Engineer: The target is an FAD/NAD(P)-binding domain-containing protein: MDFSKRPFTLETHSKELSAKAVIIATGASAKWLGLPSEQKFVGRGVSSCAVCDGPFFKDKEIAVVGGGDSAMREALFLAKIATEVTIIHRRNALRAFQALQERAFSAKNIKFIWNSEVQEVFGEQKVQGVRIRNNKTGKEEDLEINGLFVAIGHKPNTEFLKGQIELDEKNYIVLKNHSQTSVPGIFAGGDVHDWHYQQAVTAAGAGCMAAMDAEEFLEEEKSKKKVSVRASIK

The starting minibinder is: QSRFRDADGNYVLAPVLIYDDDDDDVIVIFFDPSNPTSKAAFLAIIPYFAVDGTISVEVERDDDGNIEITVRIRRRR

Here is the predicted structure of the unmutated complex.
């Protein structure tokens, strides 16, 4: 890909495309702990989406890994469904917005395990527990749970844009004017620029706005092209 | 070659959205069909460009398992 010239040249498997505008809507992917045992149980007790998978854990004991806004929102949602929610956080203080922390501390069925990291997810066909290690003492213990929700953030799917479009320090796309990126003719919509909301409805709205901005851009370019063609002999 | 890949490593590109007013315009949309919010954004983009037109979708898979999705929208003139 080369975004330095319009029209933009893009390569696919079977062909080369010349695009007058580009819309980036690649979203953001959940970050995982990176344990082989975690991957083994994804879809079998390990999840990154409380709204998606929470209902399967009605009256069960579960854990949430994380300490930011996402972890608090996921834990509070799951606390309405599960018997008990244990938040496992690698530090002794939460990063979440203060009001979210207070709600999580006030919930009677939310517990906290501080200064601790998951080392292994174990079970047979489904998750039966996690082994955790306290990073201050080095002590390990097993926590019997039926589900592990990983809420340690998201990674925007922007690697393919590196060096061509301005990204922030967390690699989210920086918008310059409405949905336009640092490159005129390239627009972004959804989680790829929205680190805060990251919901289907907000992503759909952002996609619509990117489409509107791209169409307006193309109409403006046509007007410039029409004037240029009339002023010169072809 | 800069390609976007889905969770299975398959290349994903929705390379053609034809806005056919006075000229054939090509808008390329990058999205991940395995990502729910990416899909939601994509599905909101397509109807905006479809006005009393037809939508055709072609899906092509190469020998390496890469997927190319071409969406063509023929709009009224």
């Amino acid at each position: 890909m080369d975004f330095s010239k319009r029209p933009f040249t893009l390569e696919t498997h079977s062909k080369e495309l010349s695009a007058k505008a580009v819309i980036i809507a690649t979203g953001a992917s959940a970050k995982w702990l990176g344990l082989p045992s975690e991957q083994k149980f994804v879809g079998r007790g390990v999840s990154s989406c409380a709204v998606c998978d929470g209902p399967f854990f009605k009256d069960k004991e579960i854990a949430v890994v994380g300490g930011g806004d996402s972890a608090m929102r996921e834990a509070l949602f799951l606390a309405k469904i599960a018997t008990e929610v244990t938040i496992i956080h690698r530090r002794n203080a939460l990063r979440a917005f203060q009001a979210l922390q207070e709600r999580a501390f006030s919930a009677k069925n939310i517990k906290f395990i501080w200064n601790s990291e998951v080392q292994e997810v174990f079970g047979e066909q489904k998750v039966q527990g996690v082994r955790i290690r306290n990073n201050k003492t080095g002590k390990e213990e097993d926590l019997e749970i039926n589900g592990l929700f990983v809420a340690i953030g998201h990674k925007p799917n922007t690697e393919f844009l590196k060096g061509q479009i301005e990204l922030d320090e967390k690699n989210y796309i920086v918008l310059k004017n409405h949905s336009q990126t640092s490159v005129p003719g390239i627009f972004a919509g959804g989680d790829v620029h929205d680190w805060h909301y990251q919901q289907a409805v907000t992503a759909a709205g952002a996609g619509c706005m990117a489409a509107m901005d791209a169409e307006e851009f193309l109409e403006e370019e046509k007007s410039k092209k029409k004037v240029s063609v009339r002023a010169s002999i072809k | 070659q800069s390609r976007f890949r889905d969770a299975d490593g398959n290349y994903v590109l929705a390379p053609v959205l034809i806005y056919d007013d006075d000229d054939d315009d090509v808008i390329v949309i990058f999205f991940d069909p395995s990502n729910p919010t990416s899909k939601a954004a994509f599905l909101a983009i397509i109807p905006y460009f479809a006005v009393d037109g037809t939508i055709s979708v072609e899906v092509e898979r190469d020998d390496d398992g890469n997927i190319e999705i071409t969406v063509r929208i023929r709009r009224r003139r």

Analyst: All structures and binding outcomes here are computed predictions, not measurements.

Engineer: Does the variant with proline in place of the binder's Arg61 improve binding?

Analyst: No, predicted binding is neither better nor worse. Neither residue at this third-strand position holds a target contact. Elsewhere, binder Phe4 leaves target Thr26 and binder Glu68 loses its hydrogen bond to target Ser14, at no evident cost. Arg61 stays.

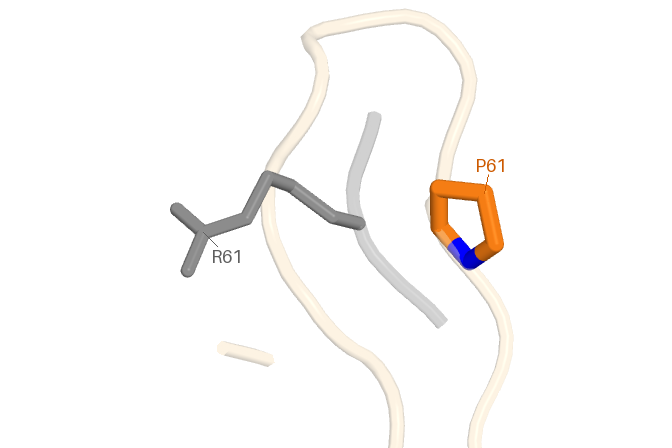
Proline (orange) in place of Arg61 (gray), with no target residue (otherwise blue) near enough to show. Each close-up shows one of several predicted models, with close polar atoms joined by dashes; the description keeps to bonds found in a majority of the models.

Engineer: Tell me plainly whether alanine in place of binder Asp63 helps or harms binding.

Analyst: Neither, really, in the prediction. This loop position makes no lasting target contact either way, and the starting design stands.

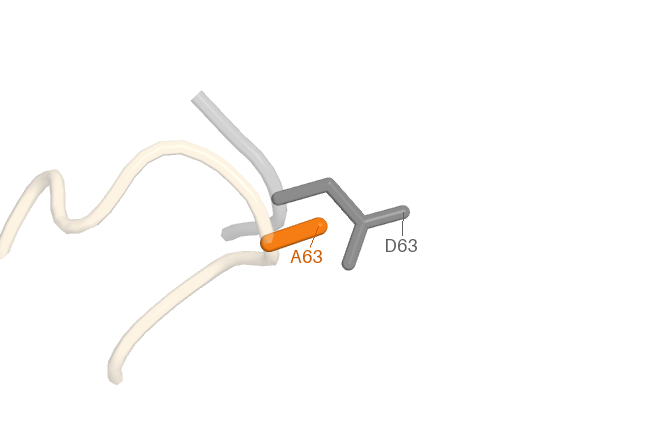
Alanine in place of Asp63, with no target residue nearby.

Engineer: Say whether valine in place of binder Ala41 raises binding.

Analyst: It doesn't; predicted binding is flat. On the binder's helix, alanine rests against target Ala203, while the larger valine also reaches target Ala25 and Gly207. There seems to be room, but filling it brings no advantage, so Ala41 stays.

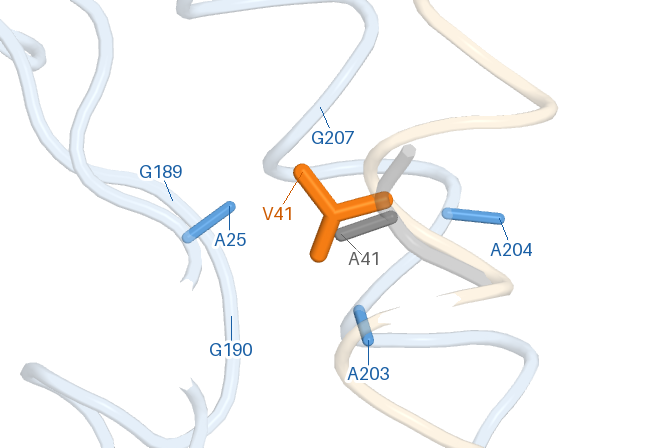
Valine in place of Ala41, near target Ala25, Ala203 and Gly207.

Engineer: Is tyrosine in place of binder Phe4 an improvement?

Analyst: Yes, a predicted improvement. Phe4, in a loop, lies against target Thr26 and Phe160. Tyr4 has no stable contact, and binder Tyr11 takes over that patch. The gain may therefore come from a rearrangement that seats a different ring there. This becomes the best design so far.

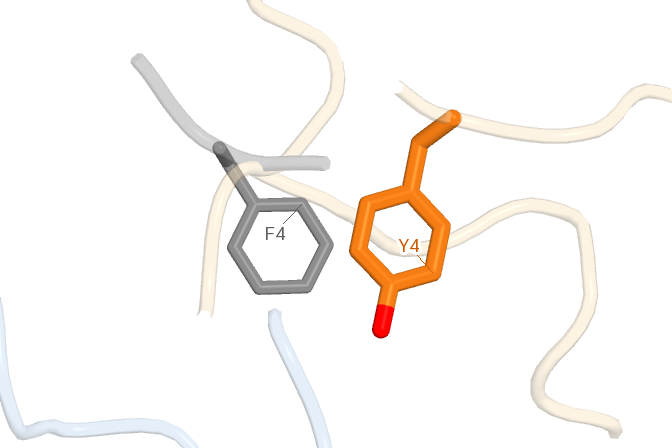
Tyrosine in place of Phe4, with the old binder overlaid on the new pose and no target residue nearby.

Engineer: Do valine in place of binder Ala41 and arginine in place of Asp52 help or harm?

Analyst: Neither, as modelled. Valine again reaches beyond target Ala203, to Ala25, Gly189 and Gly207. Arg52 gives a previously unengaged binder loop position a salt bridge to target Glu215. Binder Ser38 and Glu68 lose some packing, which may offset this. Neither mutation is kept.

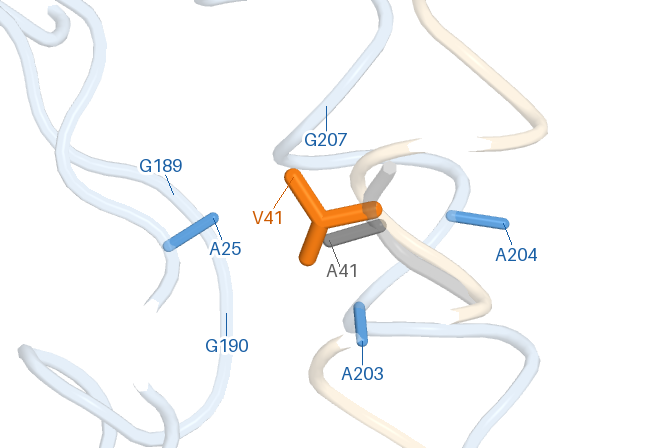
Valine in place of Ala41, near target Ala25, Gly189, Ala203 and Gly207.

Engineer: Say whether arginine in place of binder Asp25, with alanine in place of Val26, raises binding.

Analyst: It doesn't; it lowers predicted binding. On the second strand, Asp25 forms salt bridges with target Lys20 and Lys222, whereas arginine only grazes Lys20. Ala26 keeps backbone pairing but loses valine's packing against target Ala19, and binder Tyr11 leaves its patch. A positive charge beside lysines is plausibly unfavorable, though the mutations aren't separated. Both are dropped.

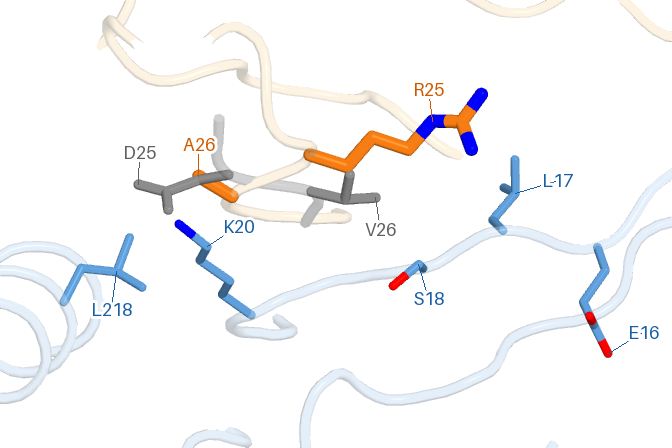
Arginine and alanine in place of Asp25 and Val26, near target Leu17, Lys20 and Leu218, with the old binder overlaid on the new pose.

Engineer: Does the variant with alanine in place of binder Asp24 and valine in place of Thr70 represent an improvement?

Analyst: Yes, binding is predicted to improve. Asp24, on the second strand, only brushes target Lys20, and alanine makes no lasting contact. Position 70, on the fourth strand, has none before or after. Elsewhere, binder Leu13 settles against target Leu10, while binder Glu68 leaves target Thr12. The effect looks indirect, and neither mutation can take sole credit. Both join Tyr4 in the best design so far.

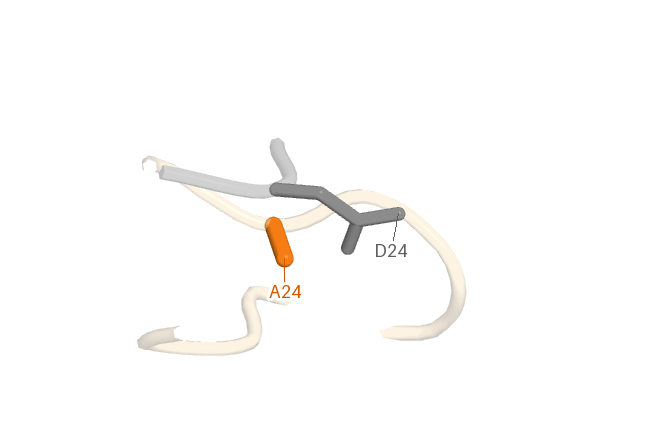
Alanine in place of Asp24, with no target residue nearby.

Engineer: Tell me whether histidine in place of binder Phe31, with proline in place of Arg61, helps or harms.

Analyst: It harms predicted binding greatly. Phe31, on the second strand, sits against target Ala25; the more polar histidine meets target Thr26 and Asn157 instead. Pro61 skims target His13, the pose shifts, and binder Tyr11 and Leu13 lose their previous partners. Lost hydrophobic packing may matter, but so may the proline. Neither is kept.

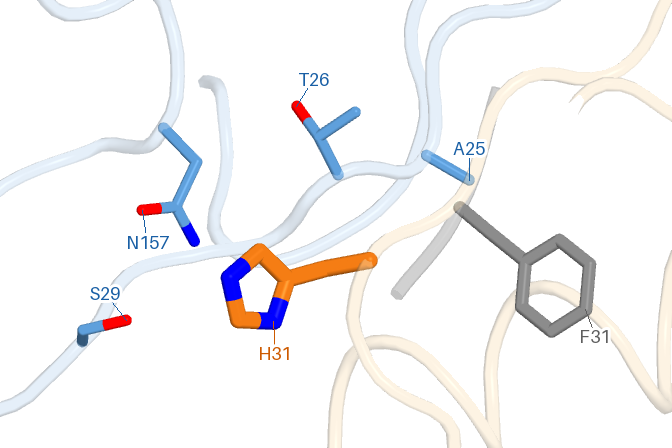
Histidine in place of Phe31, near target Ala25, Thr26, Ser29 and Asn157.

Engineer: Say whether asparagine in place of binder Asp22 raises binding.

Analyst: It doesn't; computed binding falls. Neither loop residue holds onto the target, so direct contacts don't explain it. Binder Leu13 leaves target Leu10 and binder Arg72 nears the like-charged target Lys15, perhaps outweighing a new salt bridge from binder Asp20 to target Lys222. Asp22 stays.

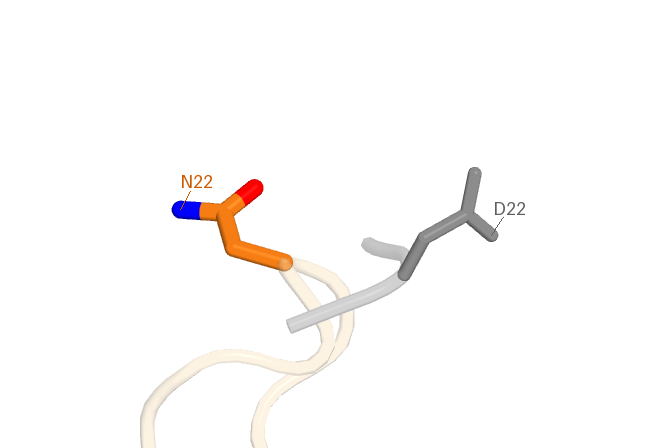
Asparagine in place of Asp22, with the old binder overlaid on the new pose and no target residue nearby.

Engineer: Is glutamine in place of binder Ile27 an improvement?

Analyst: No, a large predicted regression. From the second strand, isoleucine nestles among target Ala21, Ile23 and Leu218. Glutamine retains only Leu218, and its polar amide probably suits this hydrophobic patch poorly. Binder Tyr48 also loses its hydrogen bond to target Glu215. Ile27 stays.

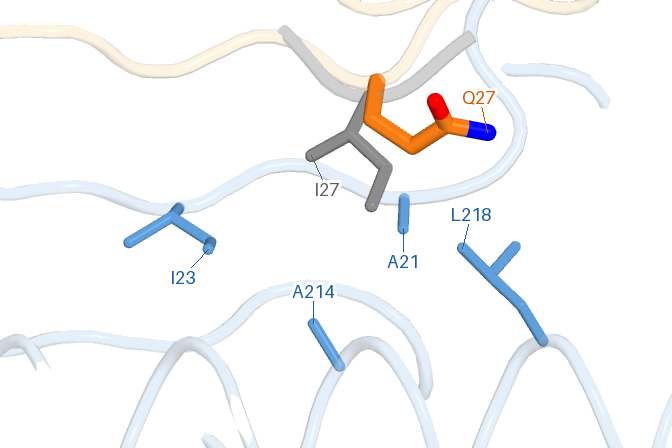
Glutamine in place of Ile27, near target Ala21, Ile23, Ala214 and Leu218.

Engineer: Do phenylalanine in place of binder Thr54 and proline in place of Arg61 help or harm?

Analyst: They harm modelled binding. Neither third-strand position engages the target before or after, so the contacts offer no explanation. Both are dropped.

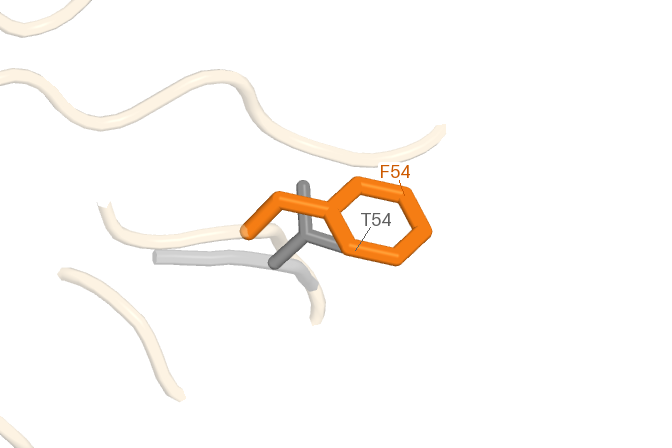
Phenylalanine in place of Thr54, with no target residue nearby.

Engineer: Say whether tyrosine in place of binder Arg3 raises binding.

Analyst: It doesn't; it is expected to lower it. Arg3, in a loop, has no stable target partner, and tyrosine merely grazes target Glu11. Binder Tyr11 gains contact with target Asn157, but binder Leu13 loses target Leu10, a possible indirect cost. Arg3 stays.

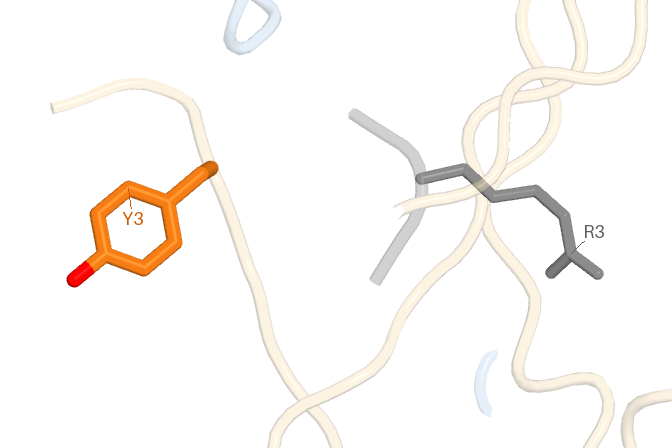
Tyrosine in place of Arg3, with the old binder overlaid on the new pose and no target residue nearby.

Engineer: Does tyrosine in place of binder Ile27 improve binding?

Analyst: No, predicted binding is far worse. Tyrosine keeps target Ala21 and Leu218 and adds Ala214, but loses Ile23, as glutamine does. Both variants also part binder Leu13 from target Leu10. The site seems to need isoleucine's compact, nonpolar shape, so Ile27 remains.

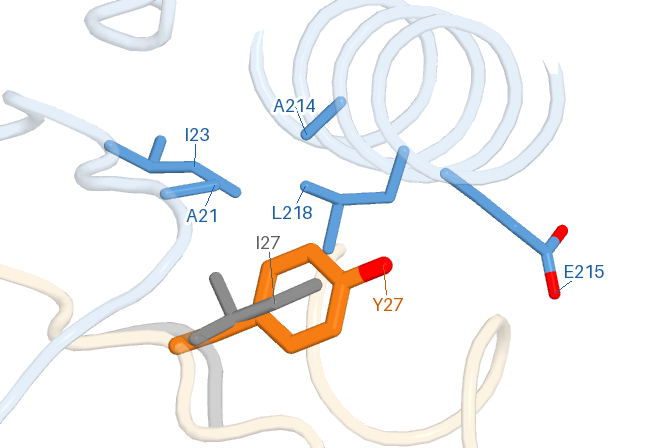
Tyrosine in place of Ile27, near target Ala21, Ile23, Ala214 and Leu218.

Engineer: Tell me plainly whether asparagine in place of binder Asp22, with proline in place of Arg61, helps or harms.

Analyst: It harms predicted binding severely. Position 22 still lacks a target partner, and Pro61 only brushes target His13. Binder Tyr11 and Leu13 lose target Phe160 and Leu10, respectively. The pair fares worse than Asn22 alone, suggesting that proline, which lacks the backbone NH used in strand pairing, costs something here despite being tolerated in the starting design. Neither is kept.

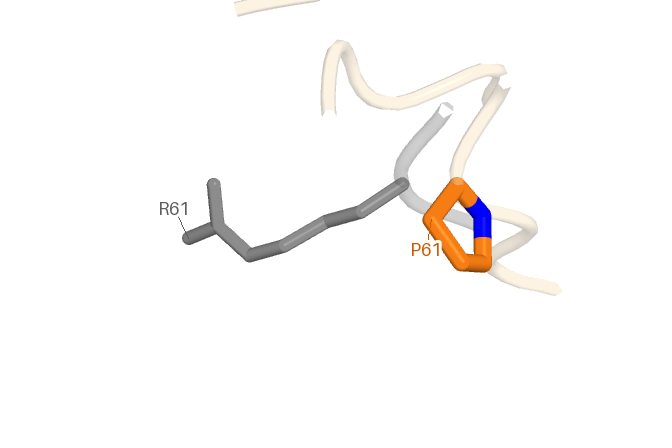
Proline in place of Arg61, with the old binder overlaid on the new pose and no target residue nearby.

Engineer: Say whether threonine in place of binder Ser38, with aspartate in place of Glu68, raises binding.

Analyst: It doesn't; computed binding drops sharply. On the helix, Ser38 hydrogen-bonds to the backbone of target Ala25 and rests against Thr26, whereas threonine hardly touches them. On the fourth strand, Glu68 leans on target His13, while aspartate adds hydrogen bonds to target Thr12, His13 and Ser14. Yet the pose shifts, and binder Tyr11 and Leu13 lose their packing. Threonine's extra methyl may crowd a tight spot, but either mutation could be responsible. Both are dropped.

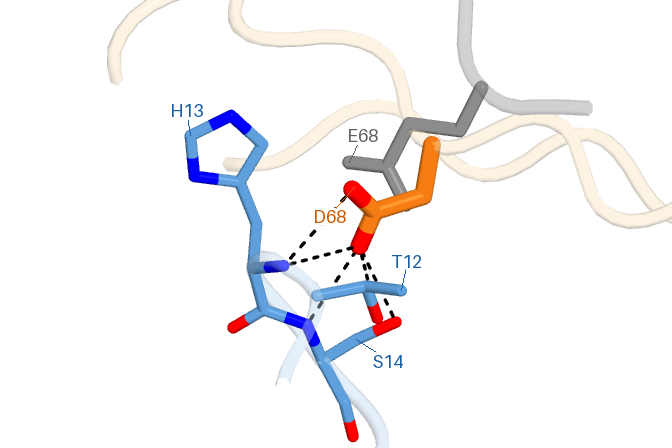
Aspartate in place of Glu68, near target Thr12, His13 and Ser14, with the old binder overlaid on the new pose.

Engineer: Which design is best overall?

Analyst: The one with tyrosine in place of Phe4, alanine in place of Asp24 and valine in place of Thr70. It is predicted to bind far better than the start, with a confidently modelled interface in which Tyr4 now meets target Thr12.

Its sequence is: QSRYRDADGNYVLAPVLIYDDDDADVIVIFFDPSNPTSKAAFLAIIPYFAVDGTISVEVERDDDGNIEIVVRIRRRR

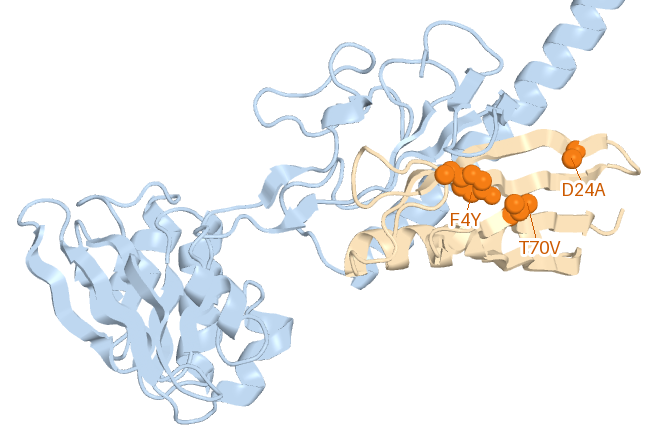
The final complex, with the target pale blue, the binder pale orange and the mutated side chains as orange spheres.

Engineer: What does this target want from a binder?

Analyst: The predictions favor a hydrophobic strand, with binder Val26, Val28 and Phe30 pairing along the target backbone from Lys20 to Ala25. Binder position 27 wants a branched aliphatic side chain against target Ile23 and Leu218, and an acidic Asp25 suits target Lys20 and Lys222.

On the binder's helix, they favor small polar Thr37 and Ser38 for hydrogen bonds, alanine or valine at 41, and larger Ile45, Tyr48 and Phe49 around target Ala211. The gains accompany binder Tyr11 covering target Thr26 and Phe160, and binder Leu13 meeting target Leu10, both after mutations elsewhere.

They disfavor glutamine or tyrosine at binder position 27, asparagine at 22 and tyrosine at 3. Paired mutations also suggest caution at 25, 26, 31, 38, 54 and 68, and with proline at 61. Extra contacts alone do not ensure better predicted binding, especially when existing packing is lost.